# Covering a Mixed Greasy and Charged Face: Minibinder Variants against a Rhodococcus NTF2-Family Protein

The surface to be covered belongs to a nuclear transport factor 2 family protein from Rhodococcus. It combines a helix, several strands and the loops between them, and it mixes nonpolar patches with charged side chains. Everything below, structures and outcomes alike, is computed; no assay stands behind it.

Target sequence: MTDLDRSLLDELAIRKLTDAYSHAVMRGDGFAAAACYSESGILSAYKAPDIVGRDKIGTILDKTLTPLKFTILTCTNGVVEVAGDNAVASWSVSEWLAVEDGDTLTCNFGVYEDTLARFAEGWRFTLRRFQVFSRGLVPFSGRFSSQPDLEHDYTVPRFLDPA

Starting binder sequence: SQLEKEVDKAIIEGQVLNLHILKTQPEPAEGPEDLGVKVTPEEKKKLRKYIKLTKKAMKKVSKAMKKSDDPDLKQAMDNLSKLLKHLEKMLAQ

On the target, the helix offers Lys56, Thr59, Ile60, Lys63 and Thr64. A loop supplies Tyr46, Lys47, Ala48 and Pro49, and the strands contribute Glu95, Leu97, Thr106, Asn108, Arg135 and Leu137. The 93-residue binder lays its first helix across much of this face. Its Gln15 and Val16 rest on target Ile60, its Leu19 on Thr64, and its Lys23 pairs with Glu95. In the loop after that helix, binder Glu27 forms salt bridges with target Lys47 and Arg135.

Each variant below is compared with the parent, meaning the best design so far.

## Gln25 to Asp with Ala76 to Ser

Q: In the starting design, the first parent, binder Gln25 sits in the loop after helix 1 and only grazes target Arg135. Ala76, in helix 3, has no lasting contact with the target. Should I prioritize this pair of replacements when choosing which binders to make?

A: No, deprioritize it; predicted binding falls. The model no longer settles on a clear placement for the binder, so there are no new contacts to read. The old contacts don't explain the loss either, and the parent stays.

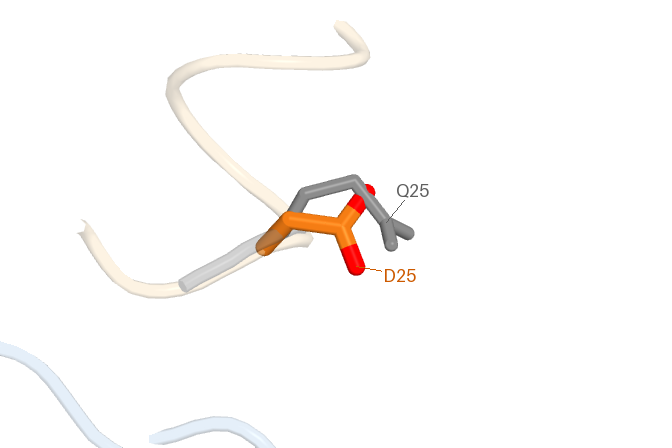
Close-up of Gln25 to Asp, with the old side chain in gray and the new one in orange; no target residue is near enough to be drawn. Dashes in these pictures mark polar contacts in a single prediction; the text counts only contacts that most of the models share.

## Gln15 to Ala with Lys23 to Gln

Q: Both residues are in binder helix 1. Gln15 rests on target Ile60. Lys23 forms a salt bridge with Glu95, lies against Leu97, and hydrogen-bonds to Asn108 through its own backbone. Is this pair likely to hurt the interaction with the target?

A: No, it should actually help, and the predicted gain is large. Ala15 keeps the Ile60 contact, and binder Ile12 now reaches Ile60 too. Gln23 gives up Glu95 and Leu97, but its side chain hydrogen-bonds to the backbone of target Tyr46, and its backbone bond to Asn108 survives. Perhaps a smaller, nonpolar residue suits Ile60 better, though the two replacements can't be separated. This variant becomes the parent.

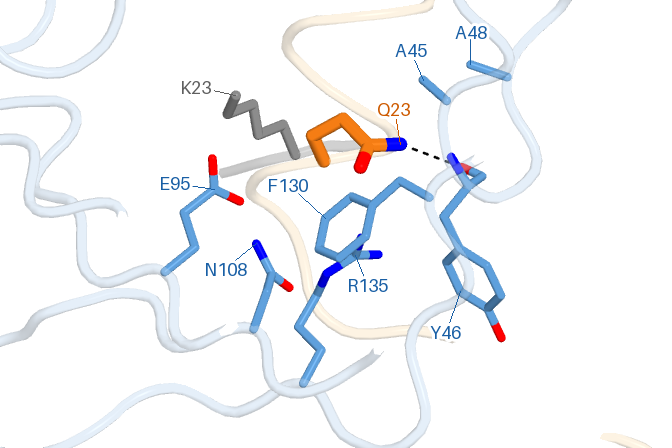
Close-up of Lys23 to Gln, with target residues Ala45, Tyr46, Ala48, Glu95, Asn108, Phe130 and Arg135.

## Asn18 to Arg

Q: Binder Asn18, in helix 1, packs against target Pro49. Does replacing it with Arg leave the binding affinity of the binder intact?

A: No, predicted affinity drops sharply. The binder takes up a different pose, in which Arg18 lies against target Ala48 instead of Pro49. A long, charged side chain is probably a poor match for these small, nonpolar loop residues. The parent is unchanged.

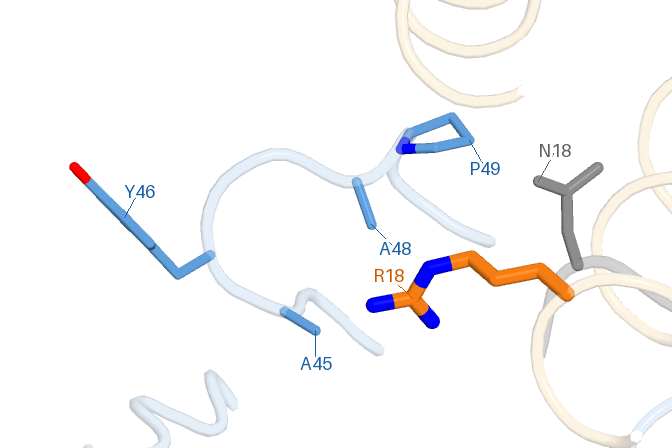
Close-up of Asn18 to Arg, with target residues Ala45, Tyr46, Ala48 and Pro49.

## Glu27 to Gln with Glu43 to Ser

Q: In the parent, binder Glu27 lies on target Tyr46 and Lys47 and forms salt bridges with Lys47 and Arg135. Glu43, in helix 2, packs against Leu137. Does the variant carrying both replacements lose or gain affinity relative to the parent?

A: It loses affinity, by a wide margin in the prediction. Gln27 keeps one hydrogen bond to Lys47, and Ser43 has no lasting contact. A neutral side chain can't form salt bridges with two positive target residues, which may be part of the cost, but the share due to Ser43 is unknown. The parent stays.

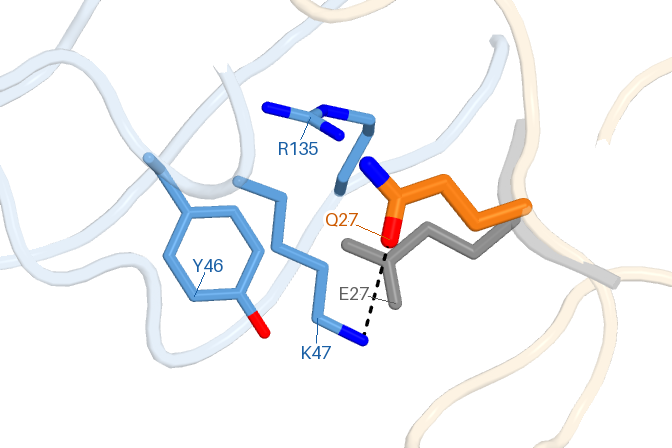
Close-up of Glu27 to Gln, with target residues Tyr46, Lys47 and Arg135.

## Thr24 to Ser with Glu27 to Lys

Q: Binder Thr24, near the end of helix 1, packs on target Val99 and bonds to Thr106 through its backbone. Glu27 again holds Lys47 and Arg135 and touches Tyr46. Should I prioritize this pair?

A: No, deprioritize it; binding is predicted to fall steeply. No trustworthy pose emerges, so the new contacts are unknown. Lys27 would bring positive charge toward two positive target residues, a likely source of repulsion. What Ser24 contributes can't be told, and the parent is kept.

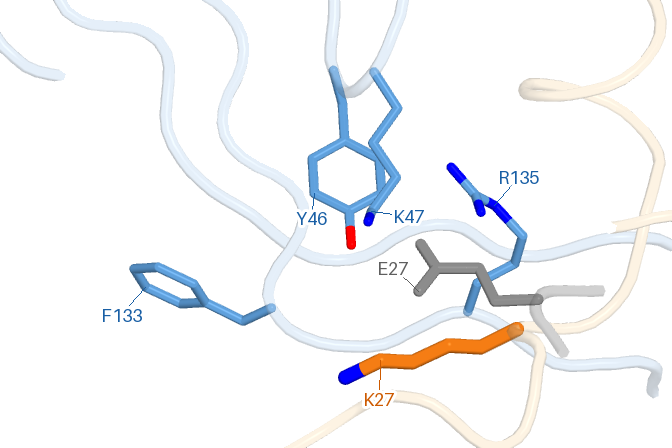
Close-up of Glu27 to Lys, with target residues Tyr46, Lys47, Phe133 and Arg135.

## Asp72 to Gln

Q: Binder Asp72, in helix 3, comes only marginally within reach of target Lys56. If it isn't too much trouble, could you let me know whether replacing it with Gln is likely to hurt the interaction?

A: Yes, it likely hurts it, according to the model. Gln72 packs on target Val52. Elsewhere, Leu22 gains contact with Lys47, while Gln23 loses its side-chain bond to the Tyr46 backbone and Glu27 loses its packing on Lys47. Removing a negative charge near Lys56 is a plausible reason. The parent remains.

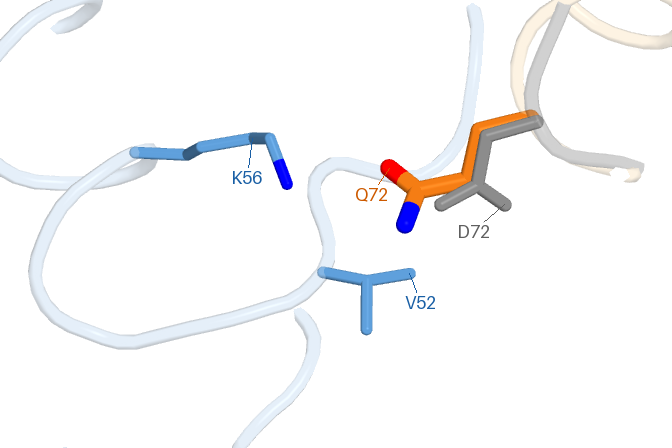
Close-up of Asp72 to Gln, the old binder laid onto the new pose, with target residues Val52 and Lys56.

## Tyr50 to Trp with Asn79 to Phe

Q: Binder Tyr50, in helix 2, has slight contact with target Val99, and Asn79, in helix 3, packs on Pro49. Does this double replacement leave affinity intact?

A: No, predicted affinity drops by a large amount. The model can't place the variant reliably, so neither aromatic residue has contacts to interpret. Both newcomers are bulkier than what they replace and may not fit, but nothing shows which one matters. The parent carries on.

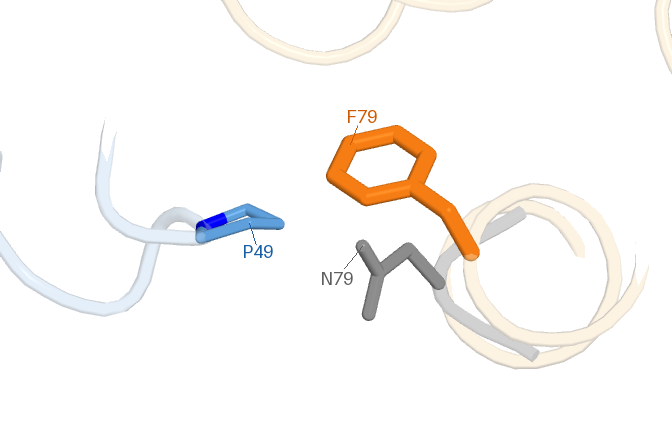
Close-up of Asn79 to Phe, the variant laid onto the earlier design's pose, with target residue Pro49.

## Gln23 to Phe with Glu27 to Lys

Q: Binder Gln23 bonds through its side chain to the Tyr46 backbone and through its own backbone to Asn108. Glu27 makes its salt bridges with Lys47 and Arg135. I'd be very thankful if you could tell me whether this variant loses or gains affinity.

A: It loses affinity, and heavily, in the prediction. Once more there is no dependable pose. Phe23 can't replace the side-chain hydrogen bond, and Lys27 has the wrong charge for its neighbors; either could contribute. The parent is not replaced.

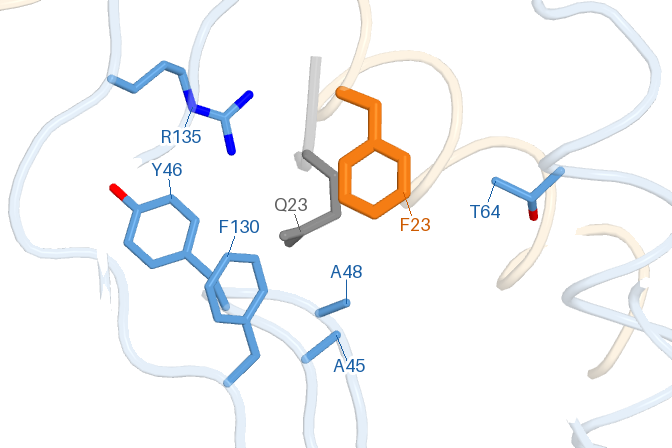
Close-up of Gln23 to Phe, with target residues Ala45, Tyr46, Ala48, Thr64, Phe130 and Arg135.

## Leu19 to Ala with Glu43 to Asp

Q: Binder Leu19, in the middle of helix 1, packs on target Ile60 and Thr64. Glu43 lies against Leu137. Should I prioritize this combination?

A: No, deprioritize it; predicted binding falls far. Ala19 still meets Thr64 but not Ile60, and Asp43 holds nothing steadily. The pose shifts: binder Asp8 gains a salt bridge with Lys56, and the Asn18 side chain bonds to the Lys47 backbone. In exchange, Asn18 leaves Pro49 and Gln23 loses its bond to the Tyr46 backbone. Ala probably covers too little of the nonpolar surface, though Asp43 may share the blame. The parent holds.

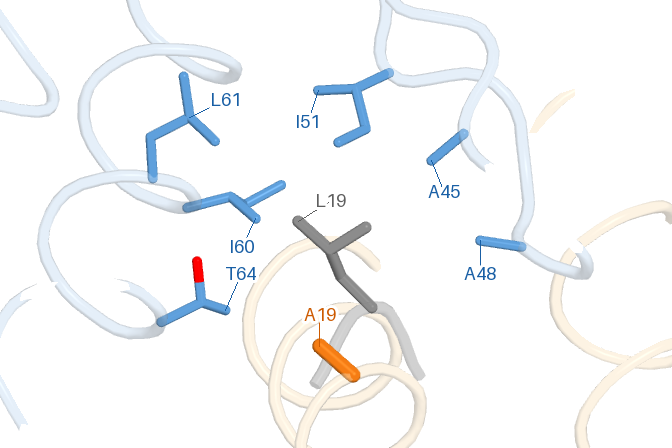
Close-up of Leu19 to Ala, with target residues Ala45, Ala48, Ile51, Ile60, Leu61 and Thr64.

## Lys49 to Val with Tyr50 to His

Q: These neighbors sit in binder helix 2. Lys49 has no lasting contact with the target, and Tyr50 makes only a light one with Val99. Is the pair likely to hurt the interaction?

A: Yes, it likely hurts it, and the predicted drop is large. The model finds no pose it can stand behind. With so little contact to lose, the interface doesn't account for the result. The parent stays in place.

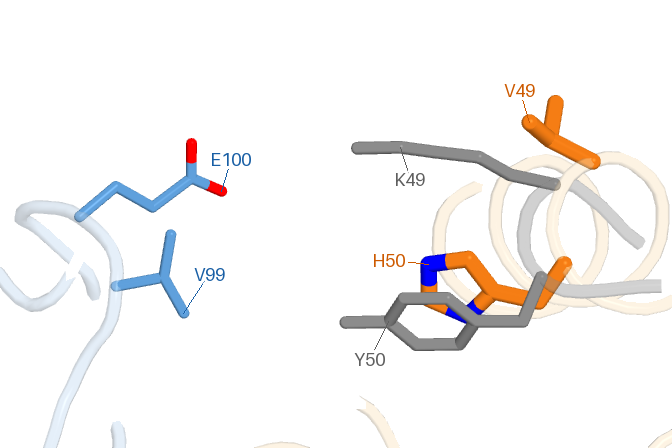
Close-up of Tyr50 to His and Lys49 to Val, with target residues Val99 and Glu100.

## Ile12 to Met with Glu27 to Leu

Q: Binder Ile12, early in helix 1, packs on target Thr59, Ile60 and Lys63. Glu27 contacts Tyr46 and pairs with Lys47 and Arg135. Does this variant keep the parent's affinity?

A: No, affinity drops markedly in the prediction. Met12 keeps Thr59 and Ile60 but not Lys63, while Leu27 retains only Tyr46. Ala15 also loses Ile60, and Gln23 its side-chain bond to the Tyr46 backbone. Leu27 can't form salt bridges, a probable cost, but Met12 isn't cleared. The parent is unchanged.

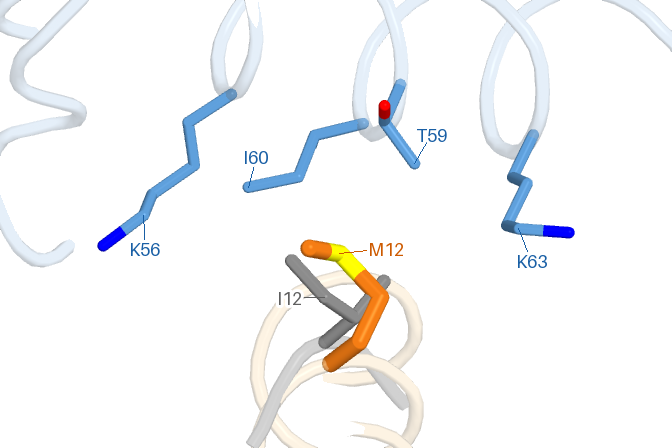
Close-up of Ile12 to Met, with target residues Lys56, Thr59, Ile60 and Lys63.

## Ala15 to Gly with Glu43 to Gln

Q: Binder Ala15 rests on target Ile60, and Glu43 on Leu137. Does the variant with both replacements lose or gain affinity relative to the parent?

A: It loses affinity, and the modelled loss is large. The binder's position can't be predicted with confidence. Gly has no side chain to offer Ile60, which may matter, but the effect of Gln43 is mixed in. The parent is retained.

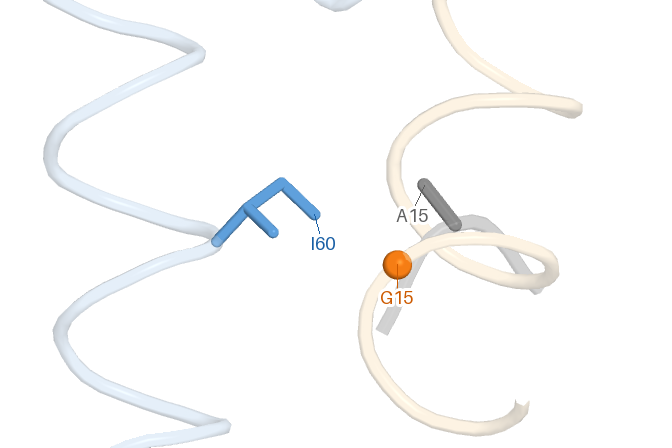
Close-up of Ala15 to Gly, with target residue Ile60.

## Leu22 to Ala with Gln23 to Met

Q: Binder Leu22 touches target Ala48 and bonds to Arg135 through its backbone. Gln23 bonds to the Tyr46 backbone with its side chain and to Asn108 with its own backbone. Should I prioritize this pair?

A: Yes, prioritize it; predicted binding rises. Ala22 keeps both of Leu22's contacts. Met23 gives up the Tyr46 bond, packs on Leu97 and keeps the backbone bond to Asn108, while Val16 loses Thr64. A nonpolar Met plausibly suits Leu97, though Ala22 may deserve some of the credit. This variant is the new parent.

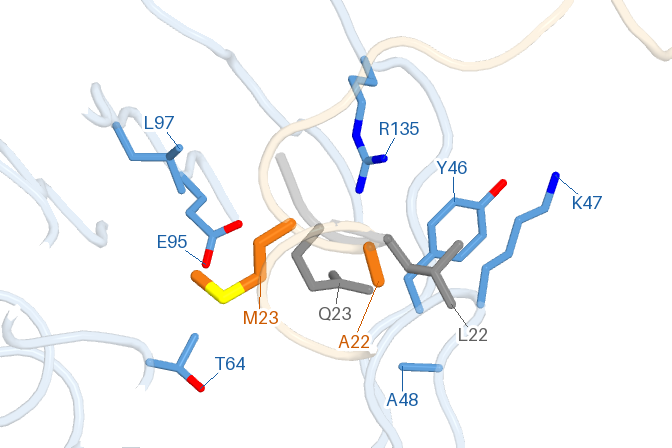
Close-up of Gln23 to Met and Leu22 to Ala, with target residues Tyr46, Lys47, Ala48, Thr64, Glu95, Leu97 and Arg135.

## Ala22 to His with Pro26 to Val

Q: Ala22 of the new parent touches target Ala48 and bonds to Arg135 through its backbone. Pro26, in the following loop, lightly meets Arg135 and Leu137. Is this pair likely to hurt the interaction?

A: Yes, it likely hurts it, with a large predicted loss. Yet contacts increase: His22 packs on Lys47, its side chain bonds to the Lys47 backbone and to Arg135, and its backbone bond remains. Val26 packs on Gly136 and Leu137. The contacts don't explain the fall, and the parent stays.

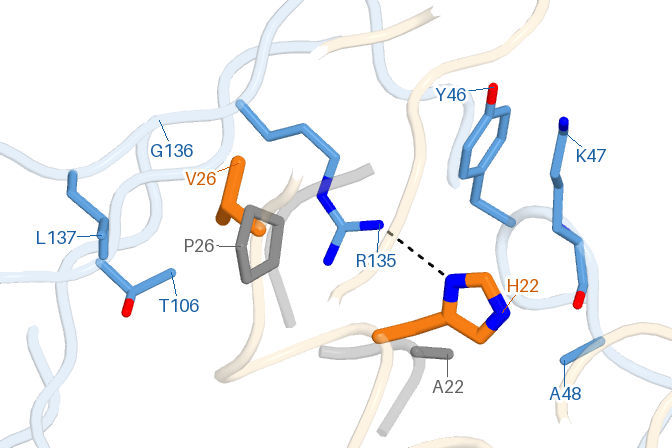
Close-up of Ala22 to His and Pro26 to Val, with target residues Tyr46, Lys47, Ala48, Thr106, Arg135, Gly136 and Leu137.

## Leu19 to Thr

Q: Binder Leu19 packs on target Thr64 in this parent. Does replacing it with Thr, on its own, leave affinity intact?

A: No, predicted affinity drops. Thr19 makes only fleeting contact with Ala48, Ile51, Ile60 and Thr64. Ala22 and Met23 both gain Tyr46, while Glu27 loses it. Thr is smaller and more polar than Leu, so it probably fills this largely nonpolar spot less well. The parent is kept.

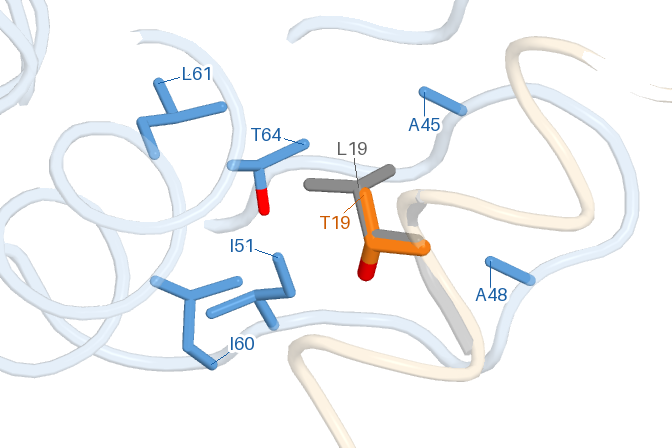
Close-up of Leu19 to Thr, with target residues Ala45, Ala48, Ile51, Ile60, Leu61 and Thr64.

## Glu43 to Tyr

Q: Binder Glu43, in helix 2, now has only a faint contact with target Leu137. Does the Tyr variant lose or gain affinity relative to the parent?

A: It gains affinity in the prediction. Tyr43 packs firmly on Leu137, and Pro26 picks up Thr106, Arg135 and Gly136. Some contacts go: Ala22 with Ala48, the Gln25 backbone bond to Arg135, and Glu27 with Tyr46. A large aromatic ring likely suits nonpolar Leu137 better than a charged side chain does. This variant becomes the parent.

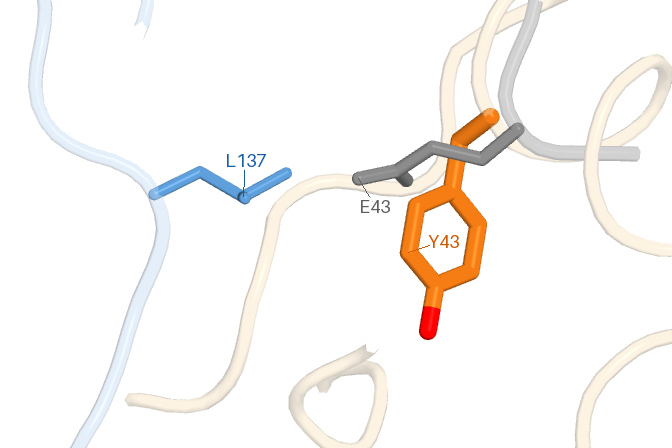
Close-up of Glu43 to Tyr, with target residue Leu137.

## Tyr43 to Phe

Q: Tyr43 packs on target Leu137. Phe is the same ring without the hydroxyl group. Should I prioritize this replacement?

A: There is no particular reason to; predicted binding is about unchanged. Phe43 shows no steady contact with the target, so the contacts alone would have suggested a loss. The hydroxyl seems to matter little here. The parent keeps its Tyr.

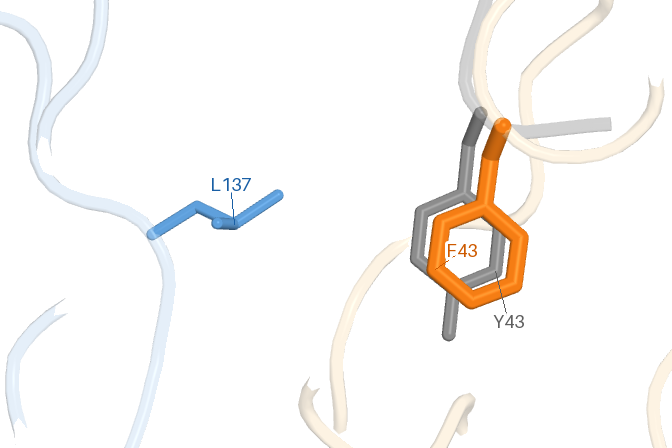
Close-up of Tyr43 to Phe, with target residue Leu137.

## Ala22 to Ile with Asp72 to Phe

Q: Binder Ala22 now holds Arg135 through its backbone alone, and Asp72 forms a salt bridge with target Lys56. Is this pair likely to hurt the interaction?

A: Yes, the model expects it to. Ile22 packs on Lys47 and keeps the backbone bond, but Phe72 finds no steady partner. Losing the charge pair with Lys56 is a likely reason, with Ile22's part unresolved. The parent stands.

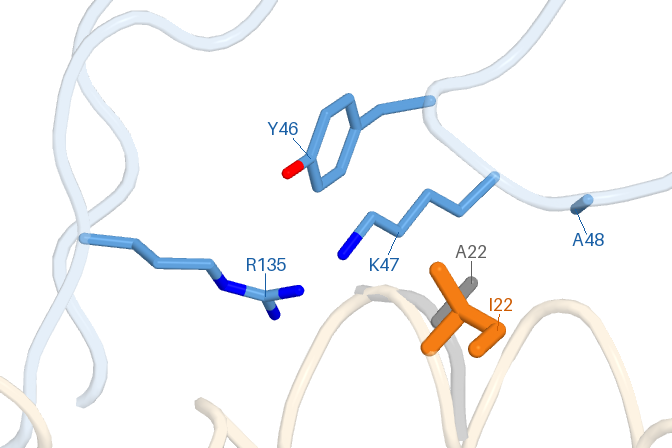
Close-up of Ala22 to Ile, with target residues Tyr46, Lys47, Ala48 and Arg135.

## The best design

The best design is the Glu43 to Tyr variant. It differs from the start by Ala15, Ala22, Met23 and Tyr43, and is predicted to bind far better.

Final binder sequence: SQLEKEVDKAIIEGAVLNLHIAMTQPEPAEGPEDLGVKVTPEYKKKLRKYIKLTKKAMKKVSKAMKKSDDPDLKQAMDNLSKLLKHLEKMLAQ

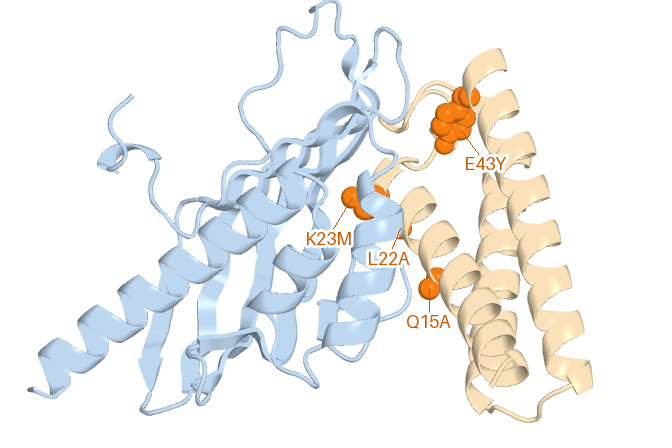
The whole final complex, with the target in pale blue, the binder in pale orange, and the side chains that differ from the start as orange spheres.

## What this target wants from a binder

The predictions favor a first helix that is nonpolar where it meets the target's helix. Leu19 is the clearest case: Thr alone is worse, and Ala does badly in company. At position 15, Ala sits in the best design and Gly appears only in a losing pair, so a small side chain looks suitable. Ile12 is worth keeping, though its one replacement was never tested alone.

Position 23, near Leu97, appears to favor an uncharged, flexible side chain. Gln and then Met arrive with gains, while Phe arrives with a loss, each time alongside another change. Position 22 may prefer small Ala, since His and Ile both come with losses, again in pairs. At position 18, Asn is favored over Arg, which fails by itself.

Negative charge belongs opposite the target's positive residues. Glu27 faces Lys47 and Arg135, and every variant that replaces it with Gln, Lys or Leu falls far, though always with a second change. Asp72 faces Lys56, and its loss hurts even when Gln is the only replacement.

Against Leu137, position 43 favors an aromatic ring, with Tyr and Phe about equal. Avoid positive charge near Lys47 and Arg135, and don't judge a variant by its number of contacts: His22 with Val26 adds several and is still predicted to be much weaker.